# Shaping a minibinder against a Pararhizobium thioesterase domain

Let's begin with a leucine. It sits on a helix of our target, a thioesterase domain-containing protein from Pararhizobium polonicum, and phenylalanines from our 74-residue minibinder gather around it. Each structure and binding effect described here comes from a prediction model, with no laboratory measurement behind it.

Here is the target: MKVLREEGGEVEISLRSRPELTNRKGDIHGGVLASLIDLAASRATRSLGELKGVSTVTLLTNYIAPAQGDITIRATVLKAGRSTSFVDVRICNADGDLAATGSITLRIIR

And here is the starting binder: DEEEESSSFSKMFDKFFEAFISFLDLFNKVKENGNDPELKEELRESFDKFSSAYGGFSEIANAFARALLEQALS

Co-folded model of the target and the binder:
């Protein structure tokens, strides 16, 4: 896994598919995608400045198309207030097609 | 210390991800080998180690891993 960008509320992560992440059809498990979405949102929020941690309040995922092969995860903080961060996450397949989206609300712990 | 905390988070993220991968690999082996009780016990042990070390780091991943464990043991 490679972090290609992590600054200013933007995170871009490149992940090579591994057989361990997939079902028999080669599709990455939805739970793995949700976990990546959550962690990418946390990293994006942390990239804005110092904080002790984050706690996920809400995570909504949409599985648009099968995630197969190498994927790119892009997280963008839409707004970070004093105690709350709202993050948009997109997961795309290698061909650029959208595989999943996430809408995350994090509590900021200062 | 800011730099130390940031470095610690990045190191924990990498260790978490490799532990998650290891659990998923064992889960897949259990699914492929059906009723092997030794693999099921290994999976339970793998979950316990993962959850103990990283359950607080990612509650989403922990909940997912627990669901997979329960599916495999049912």
């Amino acid at each position: 896994m490679k972090v290609l960008r992590e600054e200013g509320g933007e995170v871009e992560i490149s992940l090579r598919s591994r057989p361990e992440l997939t079902n028999r059809k080669g599709d990455i498990h939805g739970g793995v995608l949700a976990s990546l979405i959550d962690l990418a949102a946390s990293r994006a929020t942390r990239s804005l400045g110092e904080l002790k941690g984050v706690s996920t309040v809400t995570l909504l995922t949409n599985y648009i198309a099968p995630a197969q092969g190498d994927i790119t995860i892009r997280a963008t903080v839409l707004k970070a207030g004093r105690s709350t961060s709202f993050v948009d996450v997109r997961i795309c397949n290698a061909d650029g097609d959208l595989a999943a989206t996430g809408s995350i609300t994090l509590r900021i712990i200062r | 210390d800011e730099e130390e905390e940031s470095s610690s988070f990045s190191k924990m993220f990498d260790k978490f991800f490799e532990a998650f991968i290891s659990f998923l690999d064992l889960f897949n082996k259990v699914k492929e080998n059906g009723n092997d009780p030794e693999l099921k016990e290994e999976l339970r042990e793998s979950f316990d180690k993962f959850s103990s070390a990283y359950g607080g780091f990612s509650e989403i991943a922990n909940a997912f891993a627990r669901a997979l464990l329960e599916q495999a043991l049912s």

That leucine is target L39, with charged D38, R43 and R46 nearby. Binder helix 1 runs across it toward target E20, while helix 3 lies against target G31, V32 and A34. Every step edits the binder, starting from the baseline, meaning the best design so far.

## Helix 1 beside target E20

We first change D to F at position 25, and predicted binding stays about level. Binder D25 holds its negative charge close to target E20, whereas phenylalanine touches E20 without that repulsion. Removing the like charge is apparently not enough, so the baseline stands.

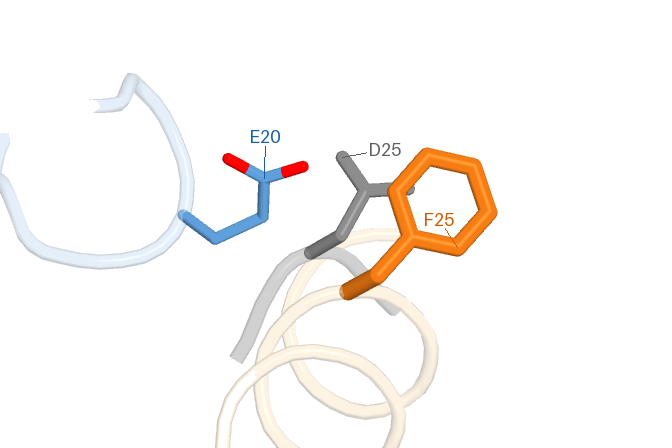
D to F at position 25 beside target E20, with the old side chain gray, the new one orange and the target blue. Throughout, dashed lines are the polar contacts of just the one model drawn; some don't hold up in repeat predictions, and the text doesn't count them.

What about D to E at position 25? The calculation is again indifferent. The longer acid still sits close to target E20. Elsewhere, binder F17 gains target L21 and the binder A61 backbone bonds to target S35, while binder F64 loses target V32. We keep the aspartate.

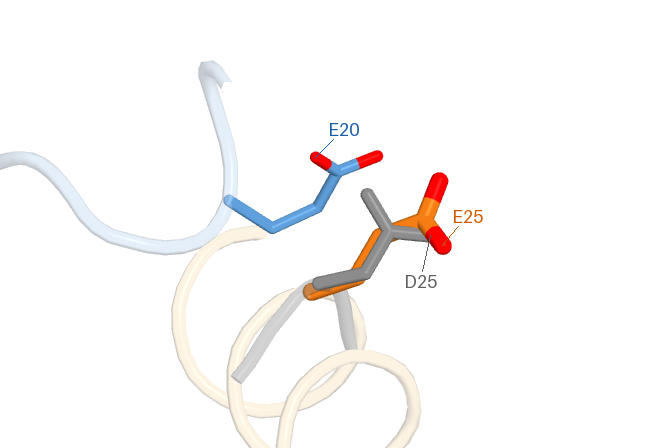
D to E at position 25, beside target E20.

## Around target L39

Now we combine F to M at position 16 with D to G at position 25, and get a better predicted binder. Methionine rests on target L39 as the ring did, and glycine only grazes target E20. A flexible chain may fit the leucine better, or position 25 may benefit from having no side chain; we cannot separate the two. Both edits enter the baseline.

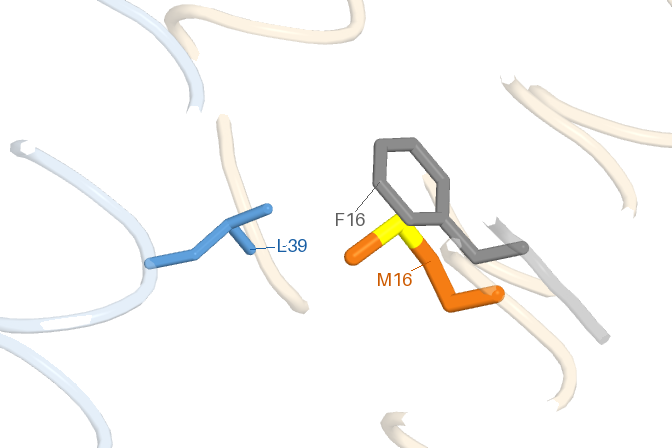
F to M at position 16, against target L39.

Next comes F to L at position 57, in helix 2, which is expected to help. The ring only skims target L39, S42 and R46, and leucine merely brushes S42. Binder F13, however, now settles against S42, so the smaller residue may be making room for its neighbor. We carry L57 forward.

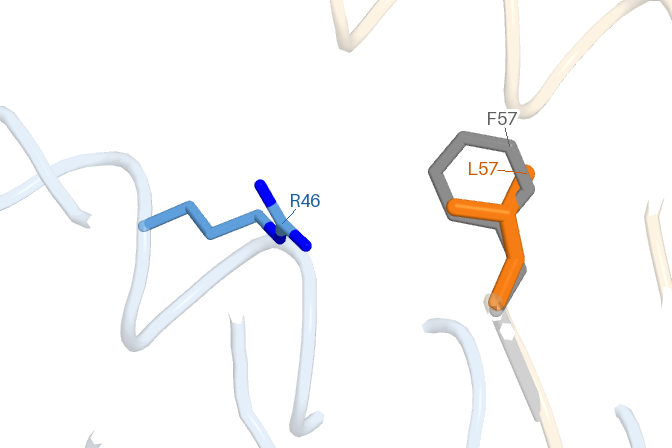
F to L at position 57, with target R46.

## Along the target helix from G31 to R46

Pairing S to E at position 10 with F to Y at position 64 makes little predicted difference. In helix 1, binder S10 hydrogen-bonds to target E6 and R43; glutamate gives up those bonds and puts a like charge near E6. In helix 3, tyrosine covers target G31 and V32 just as phenylalanine does. Opposing effects could be cancelling, and neither edit is kept.

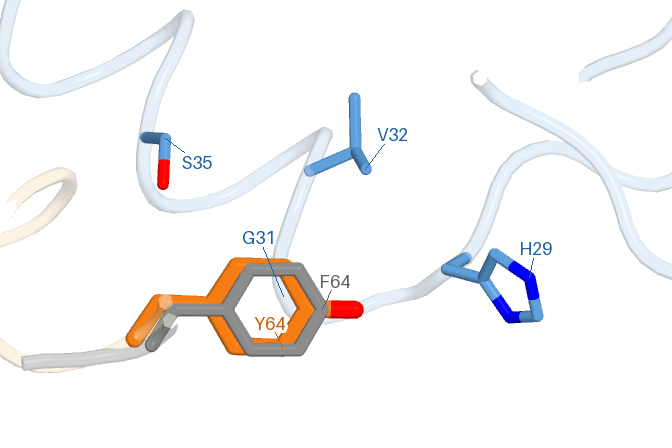
F to Y at position 64, with target H29, G31, V32 and S35.

Take F to L at position 13 together with L to E at position 57: the calculation disfavors them. Binder F13 spans target L39, S42, R43 and R46, while leucine keeps L39 and otherwise turns to target M1 and I13. Binder E57 makes only glancing contact, and binder S10 loses its hydrogen bonds. A broad ring plausibly suits the long arginine side chains, though either edit could be responsible. We discard both.

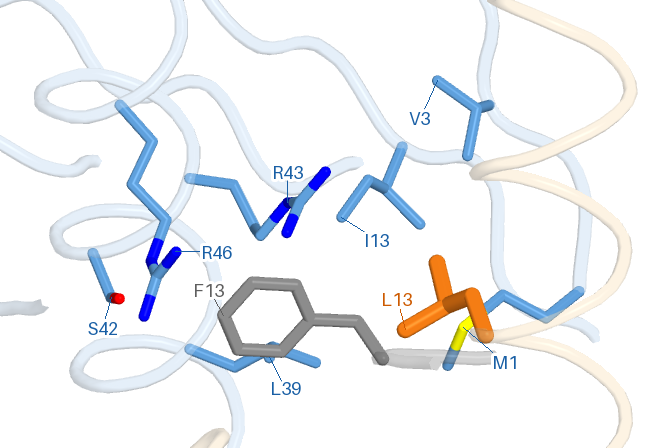
F to L at position 13, among target M1, I13, L39, S42, R43 and R46.

In helix 3, A to P at position 61 and F to I at position 64 give a far poorer predicted binder. Proline presses on target S35, which alanine hardly reaches, and isoleucine holds target G31 but loses V32. Proline lacks a backbone NH and can strain a helix, so distortion, reduced coverage or both may explain the drop. The baseline stays.

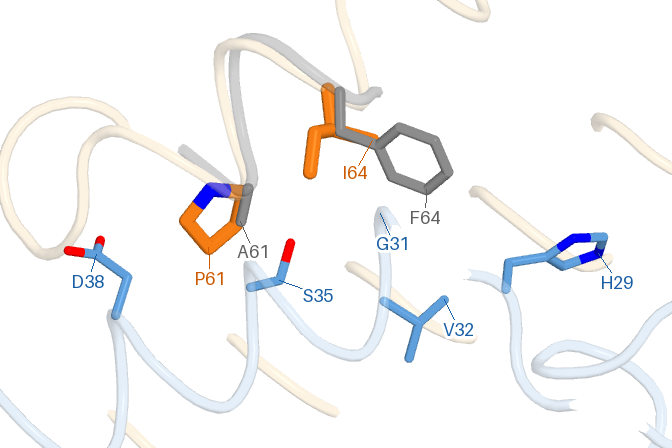
A to P at position 61 and F to I at position 64, near target G31, V32 and S35.

Our next step, D to E at position 14 with S to Q at position 58, is expected to hurt. Binder D14 forms a salt bridge with target R43, which glutamate fails to keep. Binder S58, in the loop before helix 3, hydrogen-bonds to target D38; glutamine retains only the contact with target L39. Both replacements are longer, suggesting that reach matters for these polar pairs. Neither goes forward.

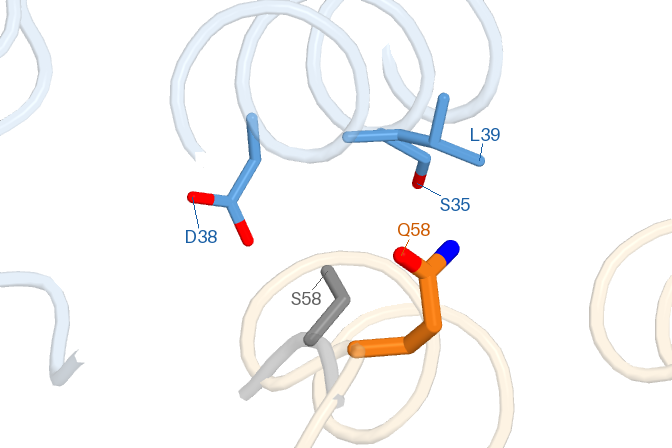
S to Q at position 58, with target S35, D38 and L39.

With F to V at position 17 and L to F at position 57, predicted binding falls. Binder F17 lies against the hydrophobic target residues M1, L15 and L36, and little valine reaches only M1. The other edit undoes an earlier gain, and binder F13 loses target S42 and R46, so we cannot blame valine alone. We retain F17 and L57.

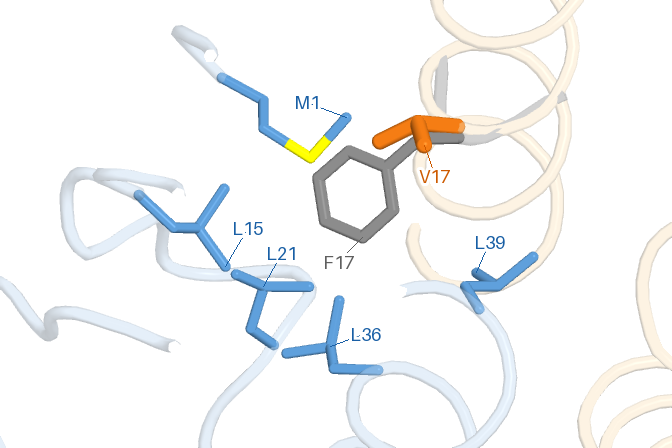
F to V at position 17, with target M1, L15, L21, L36 and L39.

Now try D to N at position 1 with F to Y at position 64. This pair is favored by the calculation and joins the baseline. Position 1 has no lasting contact with the target, and either ring at 64 sits on target G31 and V32, so the contacts don't explain the gain. If tyrosine helps, the glutamate at position 10 may have masked that earlier, but no step isolates it.

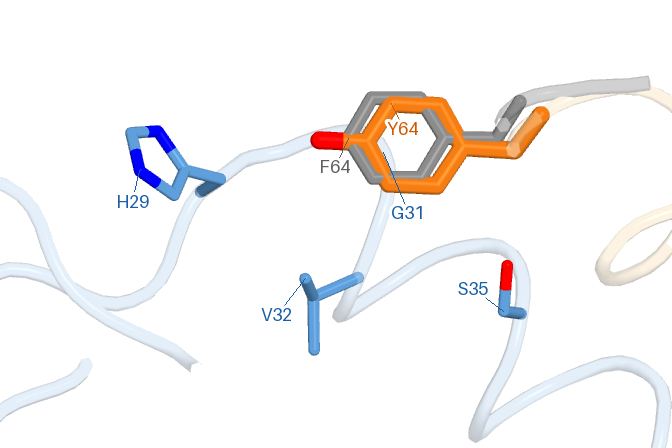
F to Y at position 64, beside target H29, G31, V32 and S35.

## Target S35, D38 and the neighboring strand

Changing F to I at position 20 and G to A at position 56 is expected to hurt badly. In the baseline, binder F20 leans on target S35 from helix 1, and binder G56, in helix 2, just reaches target V54. The variant cannot be placed reliably, so we have no new contacts to read. The ring may be needed, or the added methyl may not fit. We drop both edits.

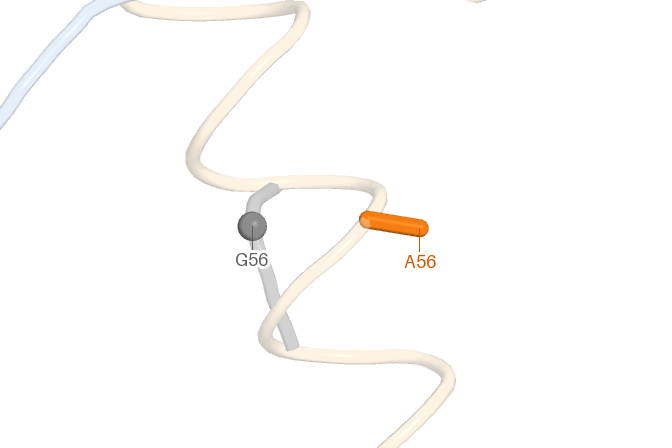
G to A at position 56, with the variant laid onto the baseline's pose and no target residue close enough to draw.

On its own, I to N at position 60 is strongly disfavored by the calculation. This helix 3 isoleucine nestles against target A34 and D38, with a backbone hydrogen bond to D38. Asparagine keeps that bond, adds a side-chain bond to D38 and touches target L59, but loses A34. The likely lesson is that an extra hydrogen bond cannot pay for lost hydrophobic packing here. I60 stays.

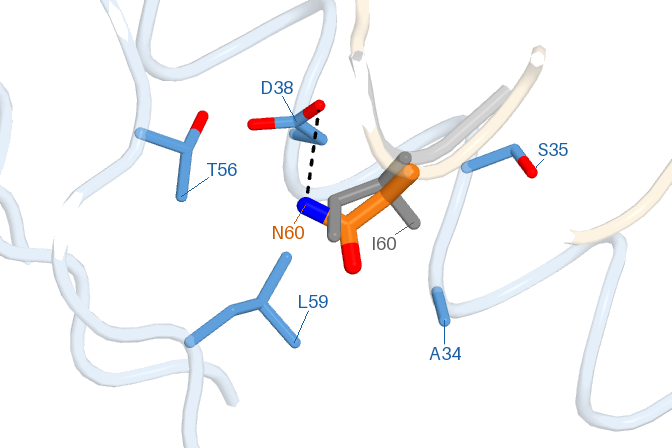
I to N at position 60, with target A34, S35, D38, T56 and L59.

When we change F to W at position 9 and E to N at position 59, the prediction hardly moves. Either ring at 9 lies on target R46. Binder E59, in helix 3, hydrogen-bonds to target S55 and the T56 backbone, while asparagine bonds to T56 alone. Binder I60 also picks up target T56 and L59, perhaps compensating. The baseline is unchanged.

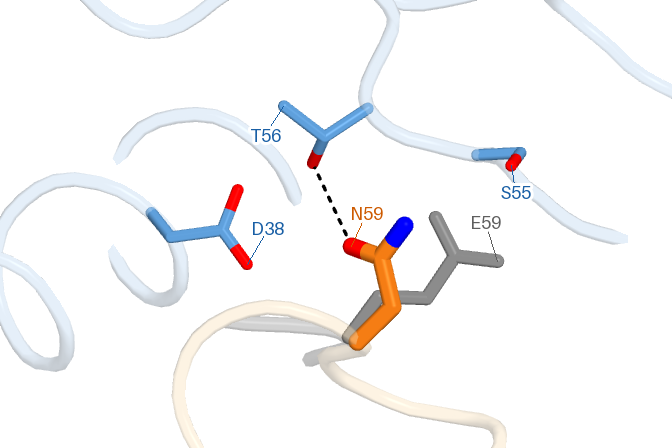
E to N at position 59, near target D38, S55 and T56.

Then E to Q at position 2 with E to D at position 59 gives a comparable predicted binder. Neither residue at 2 engages the target steadily. Aspartate preserves the bonds to target S55 and T56, and its backbone bonds to target D38. Position 59 seems to accept several polar residues, and we stay with the baseline.

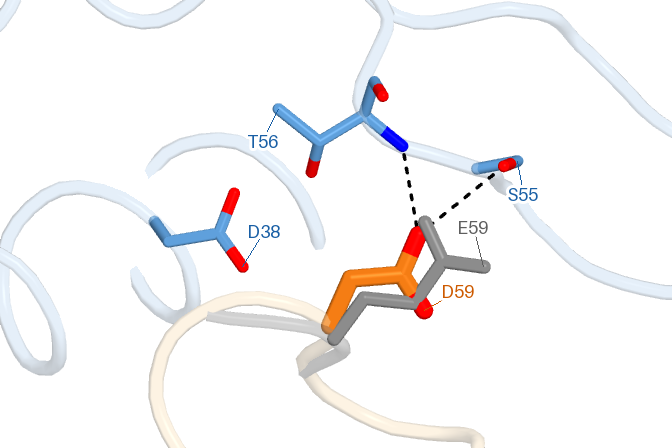
E to D at position 59, near target D38, S55 and T56.

## Both ends of helix 1

Together, F to Y at position 13 and N to K at position 28 are expected to help. Tyrosine keeps the ring's contacts with target L39, S42, R43 and R46. Binder N28 scarcely reaches target P19 and E20, whereas the longer lysine hydrogen-bonds to the backbone of target P19 and T22. Those bonds may secure this end of the helix, although tyrosine could contribute too. Both edits are carried forward, even though binder E18 loses its salt bridge to target R18.

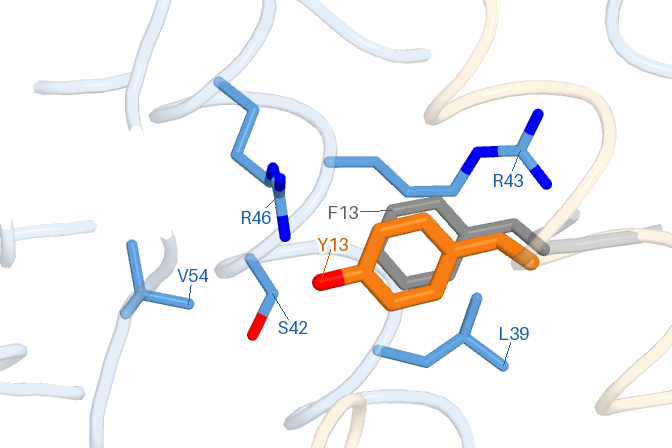
F to Y at position 13, with target L39, S42, R43, R46 and V54.

Combining F to W at position 9 with I to V at position 21 leaves predicted binding much the same. Binder F9 touches target E6, R46 and S47, and tryptophan keeps only R46. Valine meets target R18 and E20 as isoleucine does, and the salt bridge from binder E18 returns. These shifts may balance, and we keep neither edit.

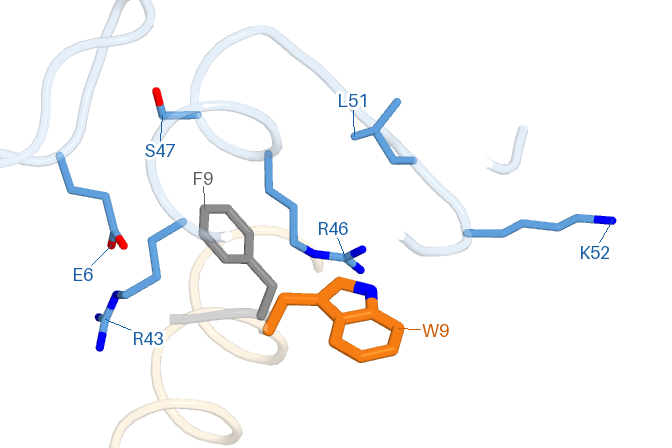
F to W at position 9, with target E6, R43, R46, S47, L51 and K52.

And F to W at position 9 alone? The calculation shows no real preference. Tryptophan now keeps target E6, R46 and S47 and adds R43, but the wider contact brings no clear gain. Phenylalanine seems sufficient, so it remains.

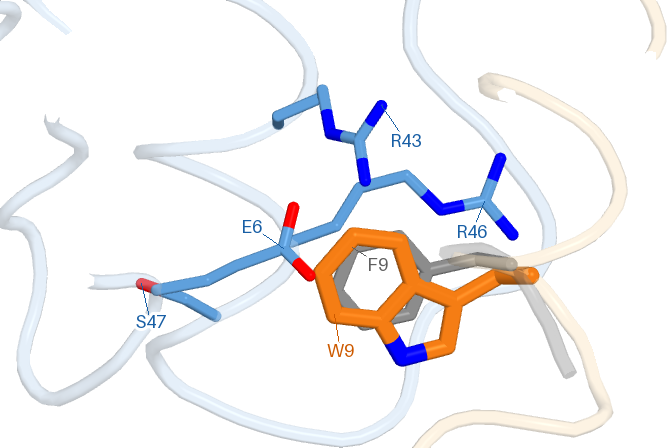
F to W at position 9, with target E6, R43, R46 and S47.

## The whole interface

The best design overall carries N1, Y13, M16, G25, K28, L57 and Y64. It is a far better predicted binder than the start, and its interface is modelled with confidence.

Here is its sequence: NEEEESSSFSKMYDKMFEAFISFLGLFKKVKENGNDPELKEELRESFDKFSSAYGGLSEIANAYARALLEQALS

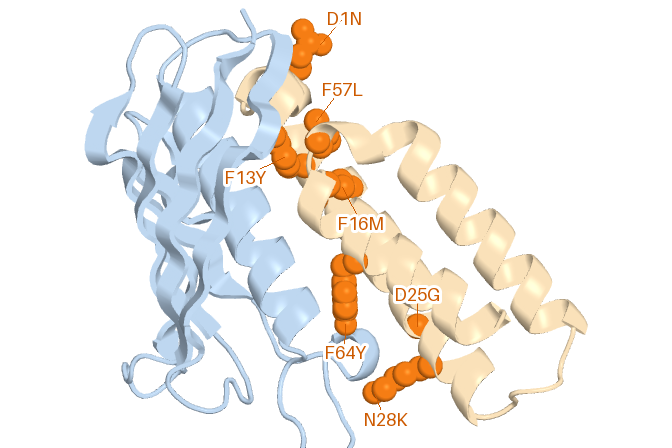
The final complex, with the target pale blue, the binder pale orange and side chains that differ from the start as orange spheres.

So what does this target want? The predictions favor a hydrophobic center: an aromatic ring at binder position 13 and methionine at 16 over target L39, F17 against target M1, L15 and L36, and F20 on target S35. They favor aromatic rings at 9 and 64 as well, though much of this evidence comes from paired edits. The clearest individual preferences are isoleucine over asparagine at 60, and leucine over phenylalanine at 57.

Around that center, the favored designs use polar residues of suitable reach: short binder S10, D14 and S58 for target E6, R43 and D38, long K28 for the target backbone, and a polar residue at 59 for the strand. The predictions argue against making position 60 polar and, less directly, against shrinking the rings at 13, 17, 20 and 64, lengthening 14 and 58, or placing alanine at 56 or proline at 61.